The site on this N-acetyltransferase domain-containing protein, from an unclassified Bosea, posed a problem of mixed chemistry. Nonpolar patches on its helices lay beside acidic and basic side chains, so an antibody Fv had to cover the former while accommodating both kinds of charge.

Target sequence: MEDIFEAVRVTSQQAQAAYALMAMANPGLSISDWATYLRRYEKETGQERGLIALYDRRRCIHGIFAYEVAQPLSREATLNVSELASVRLPGTVLIDALMRFANTLAGDLNLPAIALELEPSAVWAQDQVAMEQRGFALERVRMRGRTW

Starting Fv: VH: EVQLQQSGPELVQPGASVKISCKTSGYNLRIYGMHWVKQSHGKSLEWIGGIDAFRNKISYKQSFKDKATLTVDKSSSTAYMELNSLTSEDSAVYYCATESFDYWGQGTLVTVSA VL: DILLTQSPAILSVSPGERVSFSCRASQSVTFFLHWFQQRINGSPRLLIEYAFLLESGIPSRFSGSGSGTDFTLTINSVESEDIADYYCQQTAELPFTFGSGTKLEIK

Predicted structure:
């Protein structure tokens, strides 16, 4: 079964194309802001982390995710994967490609667990079904508000 | 702390091959890539190629495609570069460097004697 | 391949002087331009990443500017330990390339 999307770690070859998607999702993001952000993920010496791009067969980027290793106090070591930007169209499931990448990476890092933090989307129910079919369960809800 | 320790100097005859090692500590070659750079005496730096063992992707500068072979041994966290069919033009210092070029090995001098 | 042209080939200055190194790319590299220092018998040392970001442990007298095709490395008050060769490098496209270098000499 062929994948519609391929997941790759962001390197210098993907950084420029990734900026285009990040800027669309984050109006006002400058090149210098993006360079500073990229450097943060390049300079990890004590914690494994990085950026993941999901692209289609035409090499257009549909999603940018960050990963990092977490050592929770009361939970097993975990590969955390957080959505930074995506373009999700009805009938497409970016999560399958992301999950394959995350499982390979977690195996290479000898991590027993993966946690996903995804932005709400028009196709969220589709993503939820895909995740549940792969053994994921809702762990927490993050709520954002302004100070009063 | 990231450290890259290269193998020692090589004095070889024309036509021979040499394999340079770059042992890493504090740097996970299962995930991150490695670059190799040539510097002939009194000359600039020249990128040879890079290897990403996670994706098993190797990129070479065209002029080195038939000269250099890059490999990684993930279990020993060691990167290798083999140079074949050596000539006097291959006499240089060779460096390994991390993916973002922020850490470099100490360099390996290769001298091809006529 | 992207050609990086560094000028001048040699800079000779007195201690305490401000000095600037020029690097021009044959095509736009946006901000994927980096600066290295190499002292005699030493390995290259990354000074500036992404045109303007100072590496940890590099003295604040070093700075970088530019984007696209024209880039500058500046030392605002040269010290004797700054005697070295300086190289620019682009990582915008394969093959990665380095400039020919500028040698800094102190009178």
């Amino acid at each position: 079964m062929e994948d519609i999307f391929e997941a790759v770690r962001v390197t210098s070859q993907q950084a420029q194309a990734a900026y285009a998607l990040m800027a669309m999702a984050n109006p006002g993001l400058s090149i210098s802001d993006w360079a500073t952000y990229l450097r943060r993920y390049e300079k990890e010496t004590g914690q494994e982390r990085g950026l993941i791009a999901l692209y289609d067969r035409r090499r257009c980027i549909h999603g940018i995710f960050a990963y990092e290793v977490a050592q929770p106090l009361s939970r097993e070591a975990t590969l955390n994967v957080s959505e930074l930007a995506s373009v999700r169209l009805p009938g497409t499931v970016l999560i399958d490609a992301l999950m394959r990448f995350a499982n390979t990476l977690a195996g290479d890092l000898n991590l027993p667990a993966i946690a996903l933090e995804l932005e709400p989307s028009a196709v969220w129910a589709q993503d939820q079904v895909a995740m549940e079919q792969r053994g994921f369960a809702l762990e927490r809800v993050r709520m954002r508000g302004r100070t009063w | 702390e990231v450290q890259l320790q290269q193998s020692g100097p090589e004095l070889v005859q024309p036509g021979a091959s040499v394999k340079i090692s770059c042992k890493t500590s504090g740097y996970n070659l299962r995930i991150y890539g490695m670059h190799w750079v040539k510097q002939s005496h009194g000359k600039s730096l020249e990128w040879i190629g890079g290897i990403d063992a996670f994706r098993n992707k190797i990129s070479y500068k065209q002029s080195f495609k038939d000269k250099a072979t890059l490999t990684v041994d993930k279990s020993s966290s060691t990167a290798y570069m083999e140079l074949n069919s050596l000539t006097s033009e291959d006499s240089a210092v060779y460096y390994c460097a991390t993916e973002s070029f922020d850490y470099w090995g100490q360099g390996t001098l290769v001298t091809v004697s006529a | 391949d992207i050609l990086l042209t560094q000028s001048p080939a040699i800079l000779s200055v007195s201690p305490g002087e401000r000095v600037s190194f020029s690097c021009r790319a044959s095509q736009s590299v946006t901000f994927f331009l980096h600066w290295f220092q190499q002292r005699i018998n030493g390995s290259p040392r990354l000074l500036i990443e992404y045109a303007f970001l100072l590496e940890s442990g590099i003295p604040s007298r070093f700075s970088g500017s530019g984007s696209g095709t024209d880039f500058t490395l500046t030392i605002n008050s040269v010290e004797s330990e700054d005697i070295a060769d300086y190289y620019c490098q682009q990582t915008a496209e394969l093959p990665f390339t380095f400039g020919s270098g500028t040698k800094l000499e102190i009178k």

All structures and binding outcomes here were computed, not measured. HC and LC mark the Fv's heavy and light chains, and numbering is sequential along each chain.

## LC F32Y

Mutant LC F32Y was predicted to lower affinity relative to the starting design. In CDR-L1, the phenylalanine had packed against target A15 and Q16. The tyrosine mutant could not be placed with confidence, so its contacts offered no explanation.

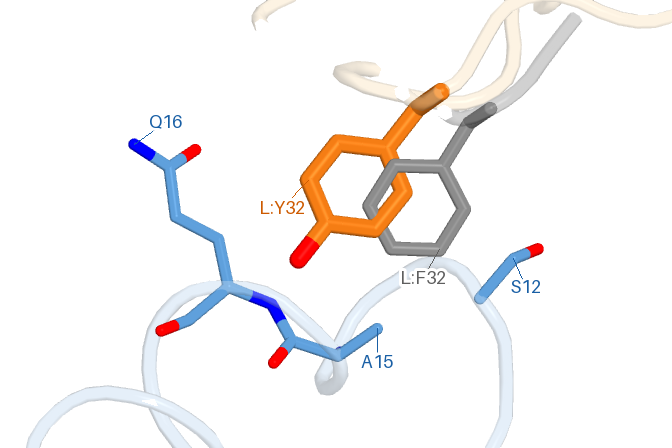
LC F32Y near target S12, A15 and Q16, with the old side chain gray, the new one orange and target residues blue. Only one of the repeated predictions is pictured each time, with dashes for its possible hydrogen bonds; the text follows the consensus of the predictions, so the two can differ.

## LC F31V

Against the starting design, LC F31V was computed to be far better, and it became the current lead. This CDR-L1 phenylalanine had touched target I31 and A35, whereas valine touched only I31. Meanwhile LC F32 gained packing on target I31, and LC Y50 on target R39. The smaller side chain may have let its neighbours settle against the helix.

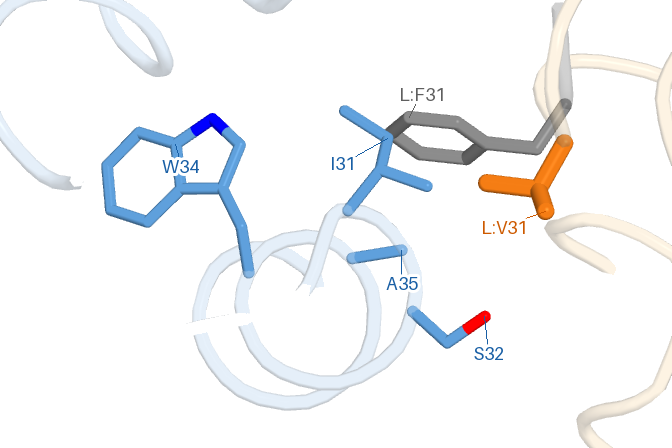
LC F31V with target I31, S32, W34 and A35.

## LC F32Y with LC V31 in place

What LC F32Y did to the new lead's predicted binding was weaken it. Tyrosine kept the phenylalanine's packing on target A15, Q16 and I31 and added hydrogen bonds to the backbone of the first two, while LC Y50 lost contact with target R39. Having fared worse in both backgrounds, the hydroxyl may have cost more to accommodate than it returned.

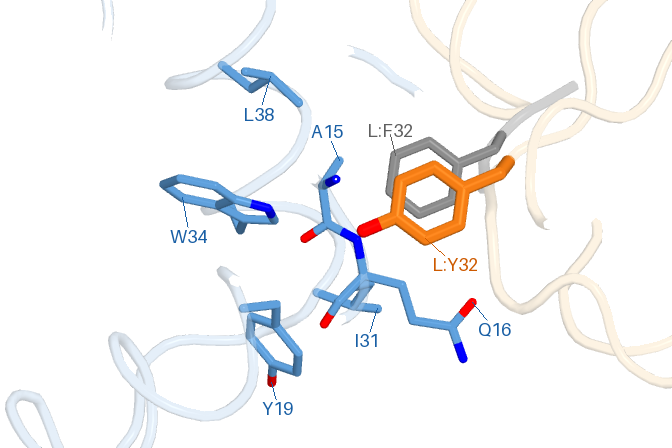
LC F32Y among target A15, Q16, Y19, I31, W34 and L38.

## LC L94F

Mutant LC L94F was predicted to preserve affinity, and the current lead stayed. Leucine and phenylalanine both rested on target Q13 from CDR-L3, and the larger ring found no additional partner.

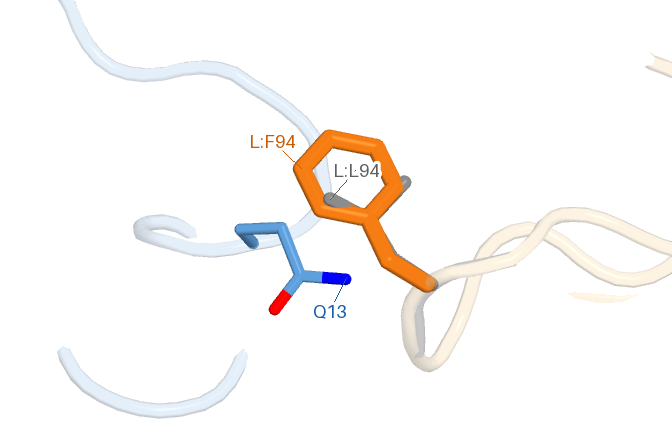
LC L94F beside target Q13.

## HC S100T

Compared with the current lead, HC S100T was modelled as about equivalent and was not kept. This CDR-H3 swap traded a hydrogen bond to target K43 for packing on target E42, while HC Y27 and HC Y32 picked up target E44. The gains and the loss may have cancelled.

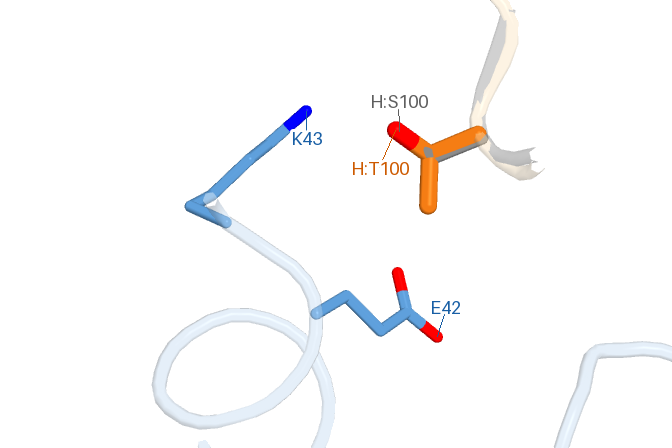
HC S100T with target E42 and K43.

## HC E99V

The predicted effect of HC E99V was to weaken binding. The CDR-H3 glutamate had formed a salt bridge with target R9 and packed on target T11, which valine only grazed. Losing the arginine's charge partner probably outweighed a new contact between LC T91 and target S12.

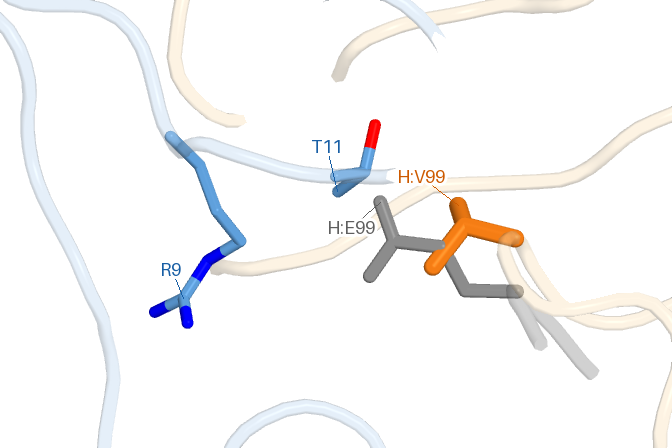
HC E99V with target R9 and T11.

## LC F52V

Mutant LC F52V was predicted to lower affinity sharply. The CDR-L2 ring had lain against target S32, but valine made no lasting contact, presumably lacking the reach. A new salt bridge from LC E49 to target R39 did not compensate.

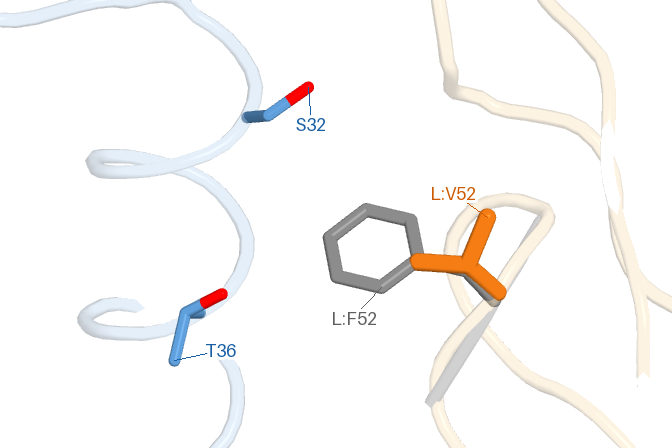
LC F52V near target S32 and T36.

## LC L54Q

Set against the current lead, LC L54Q was computed to be about the same and was not adopted. Both residues hydrogen-bonded to target R39 through their own backbone, which likely explained why this CDR-L2 side chain mattered little. LC T91 also gained packing on target S12.

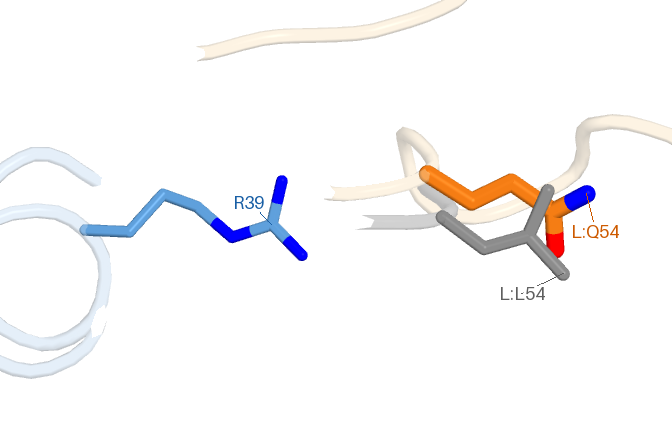
LC L54Q beside target R39.

## LC L53Y

What LC L53Y did to modelled binding was weaken it greatly. The CDR-L2 leucine had packed on target T36 and R39, with a backbone hydrogen bond to the latter. No reliable pose emerged for the mutant, so crowding by the larger ring remained only a guess.

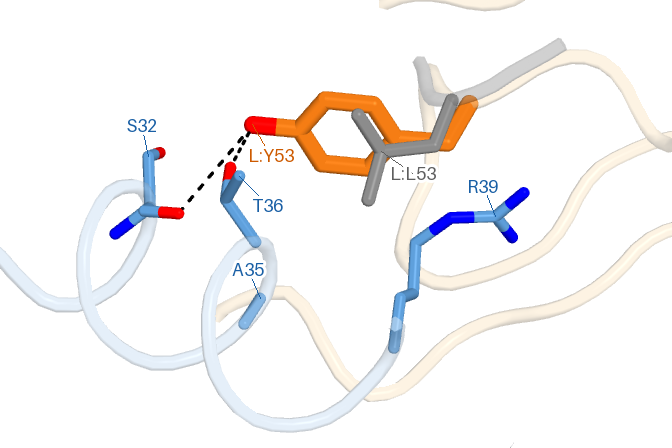
LC L53Y with target S32, A35, T36 and R39.

## HC F54V

Mutant HC F54V was classed as affinity-lowering in the prediction. From CDR-H2, phenylalanine had covered target F101, T104 and L105, a largely nonpolar helical patch. Valine held none of these contacts, suggesting that hydrophobicity without sufficient size was not enough.

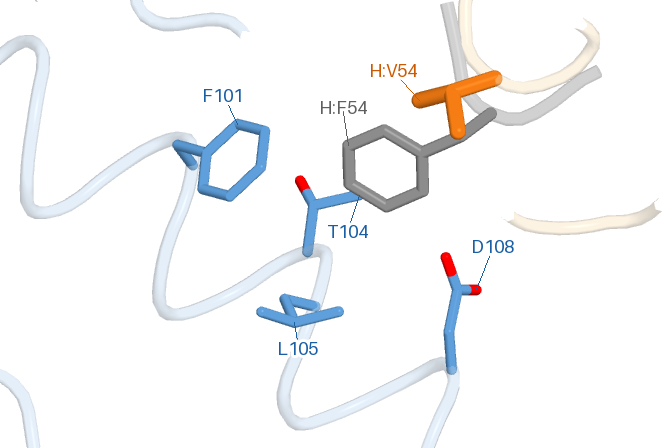
HC F54V facing target F101, T104, L105 and D108.

## LC F52Y

Relative to the current lead, LC F52Y was predicted to be worse. Tyrosine retained the packing on target S32 and added a hydrogen bond to its backbone. LC E49 also gained a salt bridge to target R39, and LC T91 packed on target S12. These gains did not explain the decline, though keeping a ring may have made it milder than with valine.

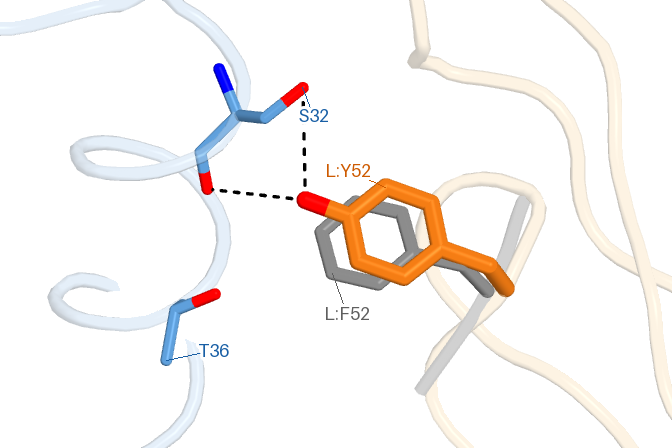
LC F52Y near target S32 and T36.

## LC Y50L

The computed effect of LC Y50L was to weaken binding severely. This CDR-L2 tyrosine had packed on target A35, R39 and E42 and hydrogen-bonded to that glutamate. Leucine removed both ring and hydroxyl, and the mutant's placement was too uncertain to show which loss mattered more.

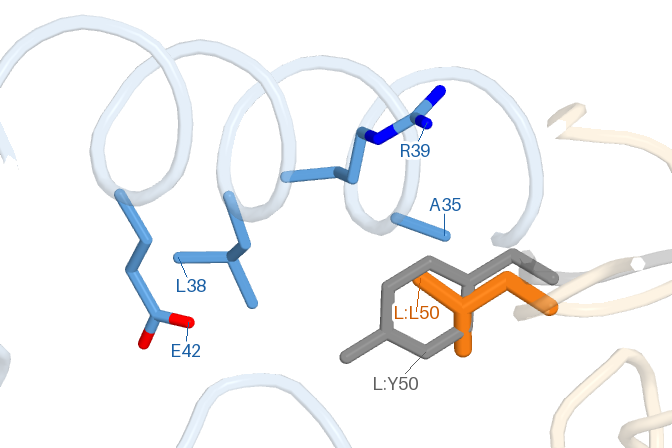
LC Y50L with target A35, L38, R39 and E42.

## HC Y32N

Mutant HC Y32N was expected to lower affinity. The CDR-H1 tyrosine had packed on target R9 and hydrogen-bonded to target E48, while asparagine only brushed target R9 and T45. HC I31 also lost target L109. New packing by HC N28 and HC I31 on target Q47, and by LC T91 on target S12, apparently could not replace the ring's contacts.

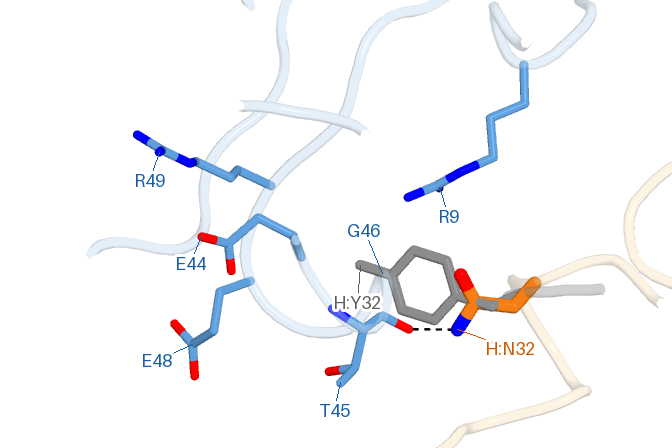
HC Y32N with target R9, E44, T45, G46, E48 and R49.

## LC T91V

Against the current lead, LC T91V was modelled as better and was carried forward. In CDR-L3, threonine had scarcely reached target S12. Valine packed on it and made a backbone hydrogen bond to it, although LC Y50 lost its packing on target R39. Replacing a hydroxyl with a methyl at similar size may have let the loop sit closer.

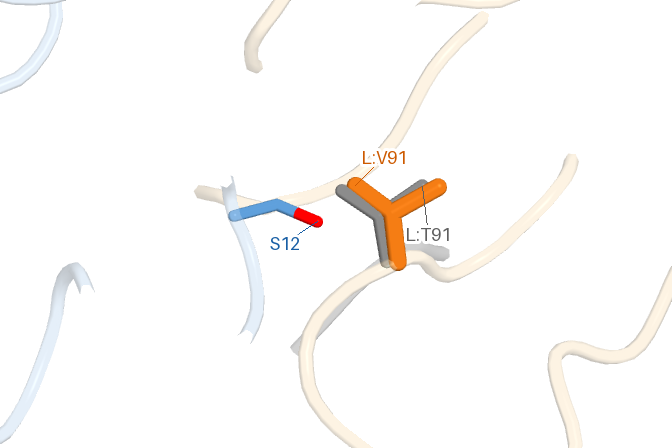
LC T91V beside target S12.

## What the predictions favored

The best design overall was LC F31V/T91V. It was predicted to bind far better than the start, with moderate confidence in the modelled interface.

Final Fv: VH: EVQLQQSGPELVQPGASVKISCKTSGYNLRIYGMHWVKQSHGKSLEWIGGIDAFRNKISYKQSFKDKATLTVDKSSSTAYMELNSLTSEDSAVYYCATESFDYWGQGTLVTVSA VL: DILLTQSPAILSVSPGERVSFSCRASQSVTVFLHWFQQRINGSPRLLIEYAFLLESGIPSRFSGSGSGTDFTLTINSVESEDIADYYCQQVAELPFTFGSGTKLEIK

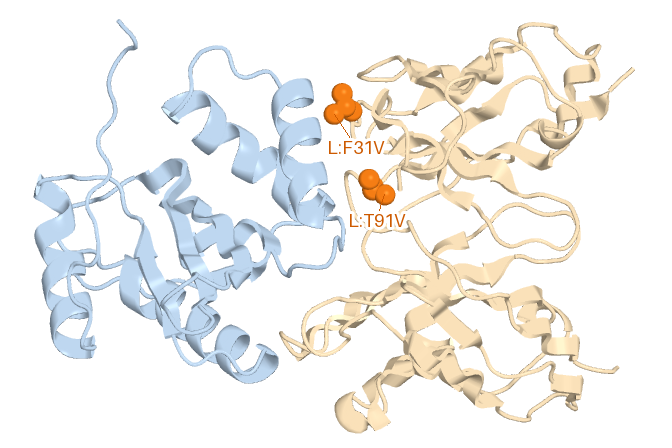
The whole final complex, with the target pale blue, the binder pale orange and side chains that differ from the start shown as orange spheres.

The predictions favored valine at LC 31 and LC 91, facing target I31 and S12. Along the helix bearing target S32 to E42, they favored tyrosine at LC 50, phenylalanine at LC 52 and leucine at LC 53, where swaps brought the largest losses. They also preferred phenylalanine at LC 32 against target A15 and I31, and at HC 54 over target F101 and L105.

Target R9 was best served by glutamate at HC 99, with tyrosine at HC 32 packing on it and reaching target E48. LC E49, LC E55 and HC D102 supplied further acidic partners for target R39 or K43, though none was varied. LC 54, LC 94 and HC 100 each tolerated the one swap tried.

The changes to avoid were shrinking the rings at LC 50, LC 52, HC 32 or HC 54, putting tyrosine at LC 53, and removing the charge at HC 99. Adding a hydroxyl at LC 32 or LC 52 was also disfavored, even when it brought new hydrogen bonds.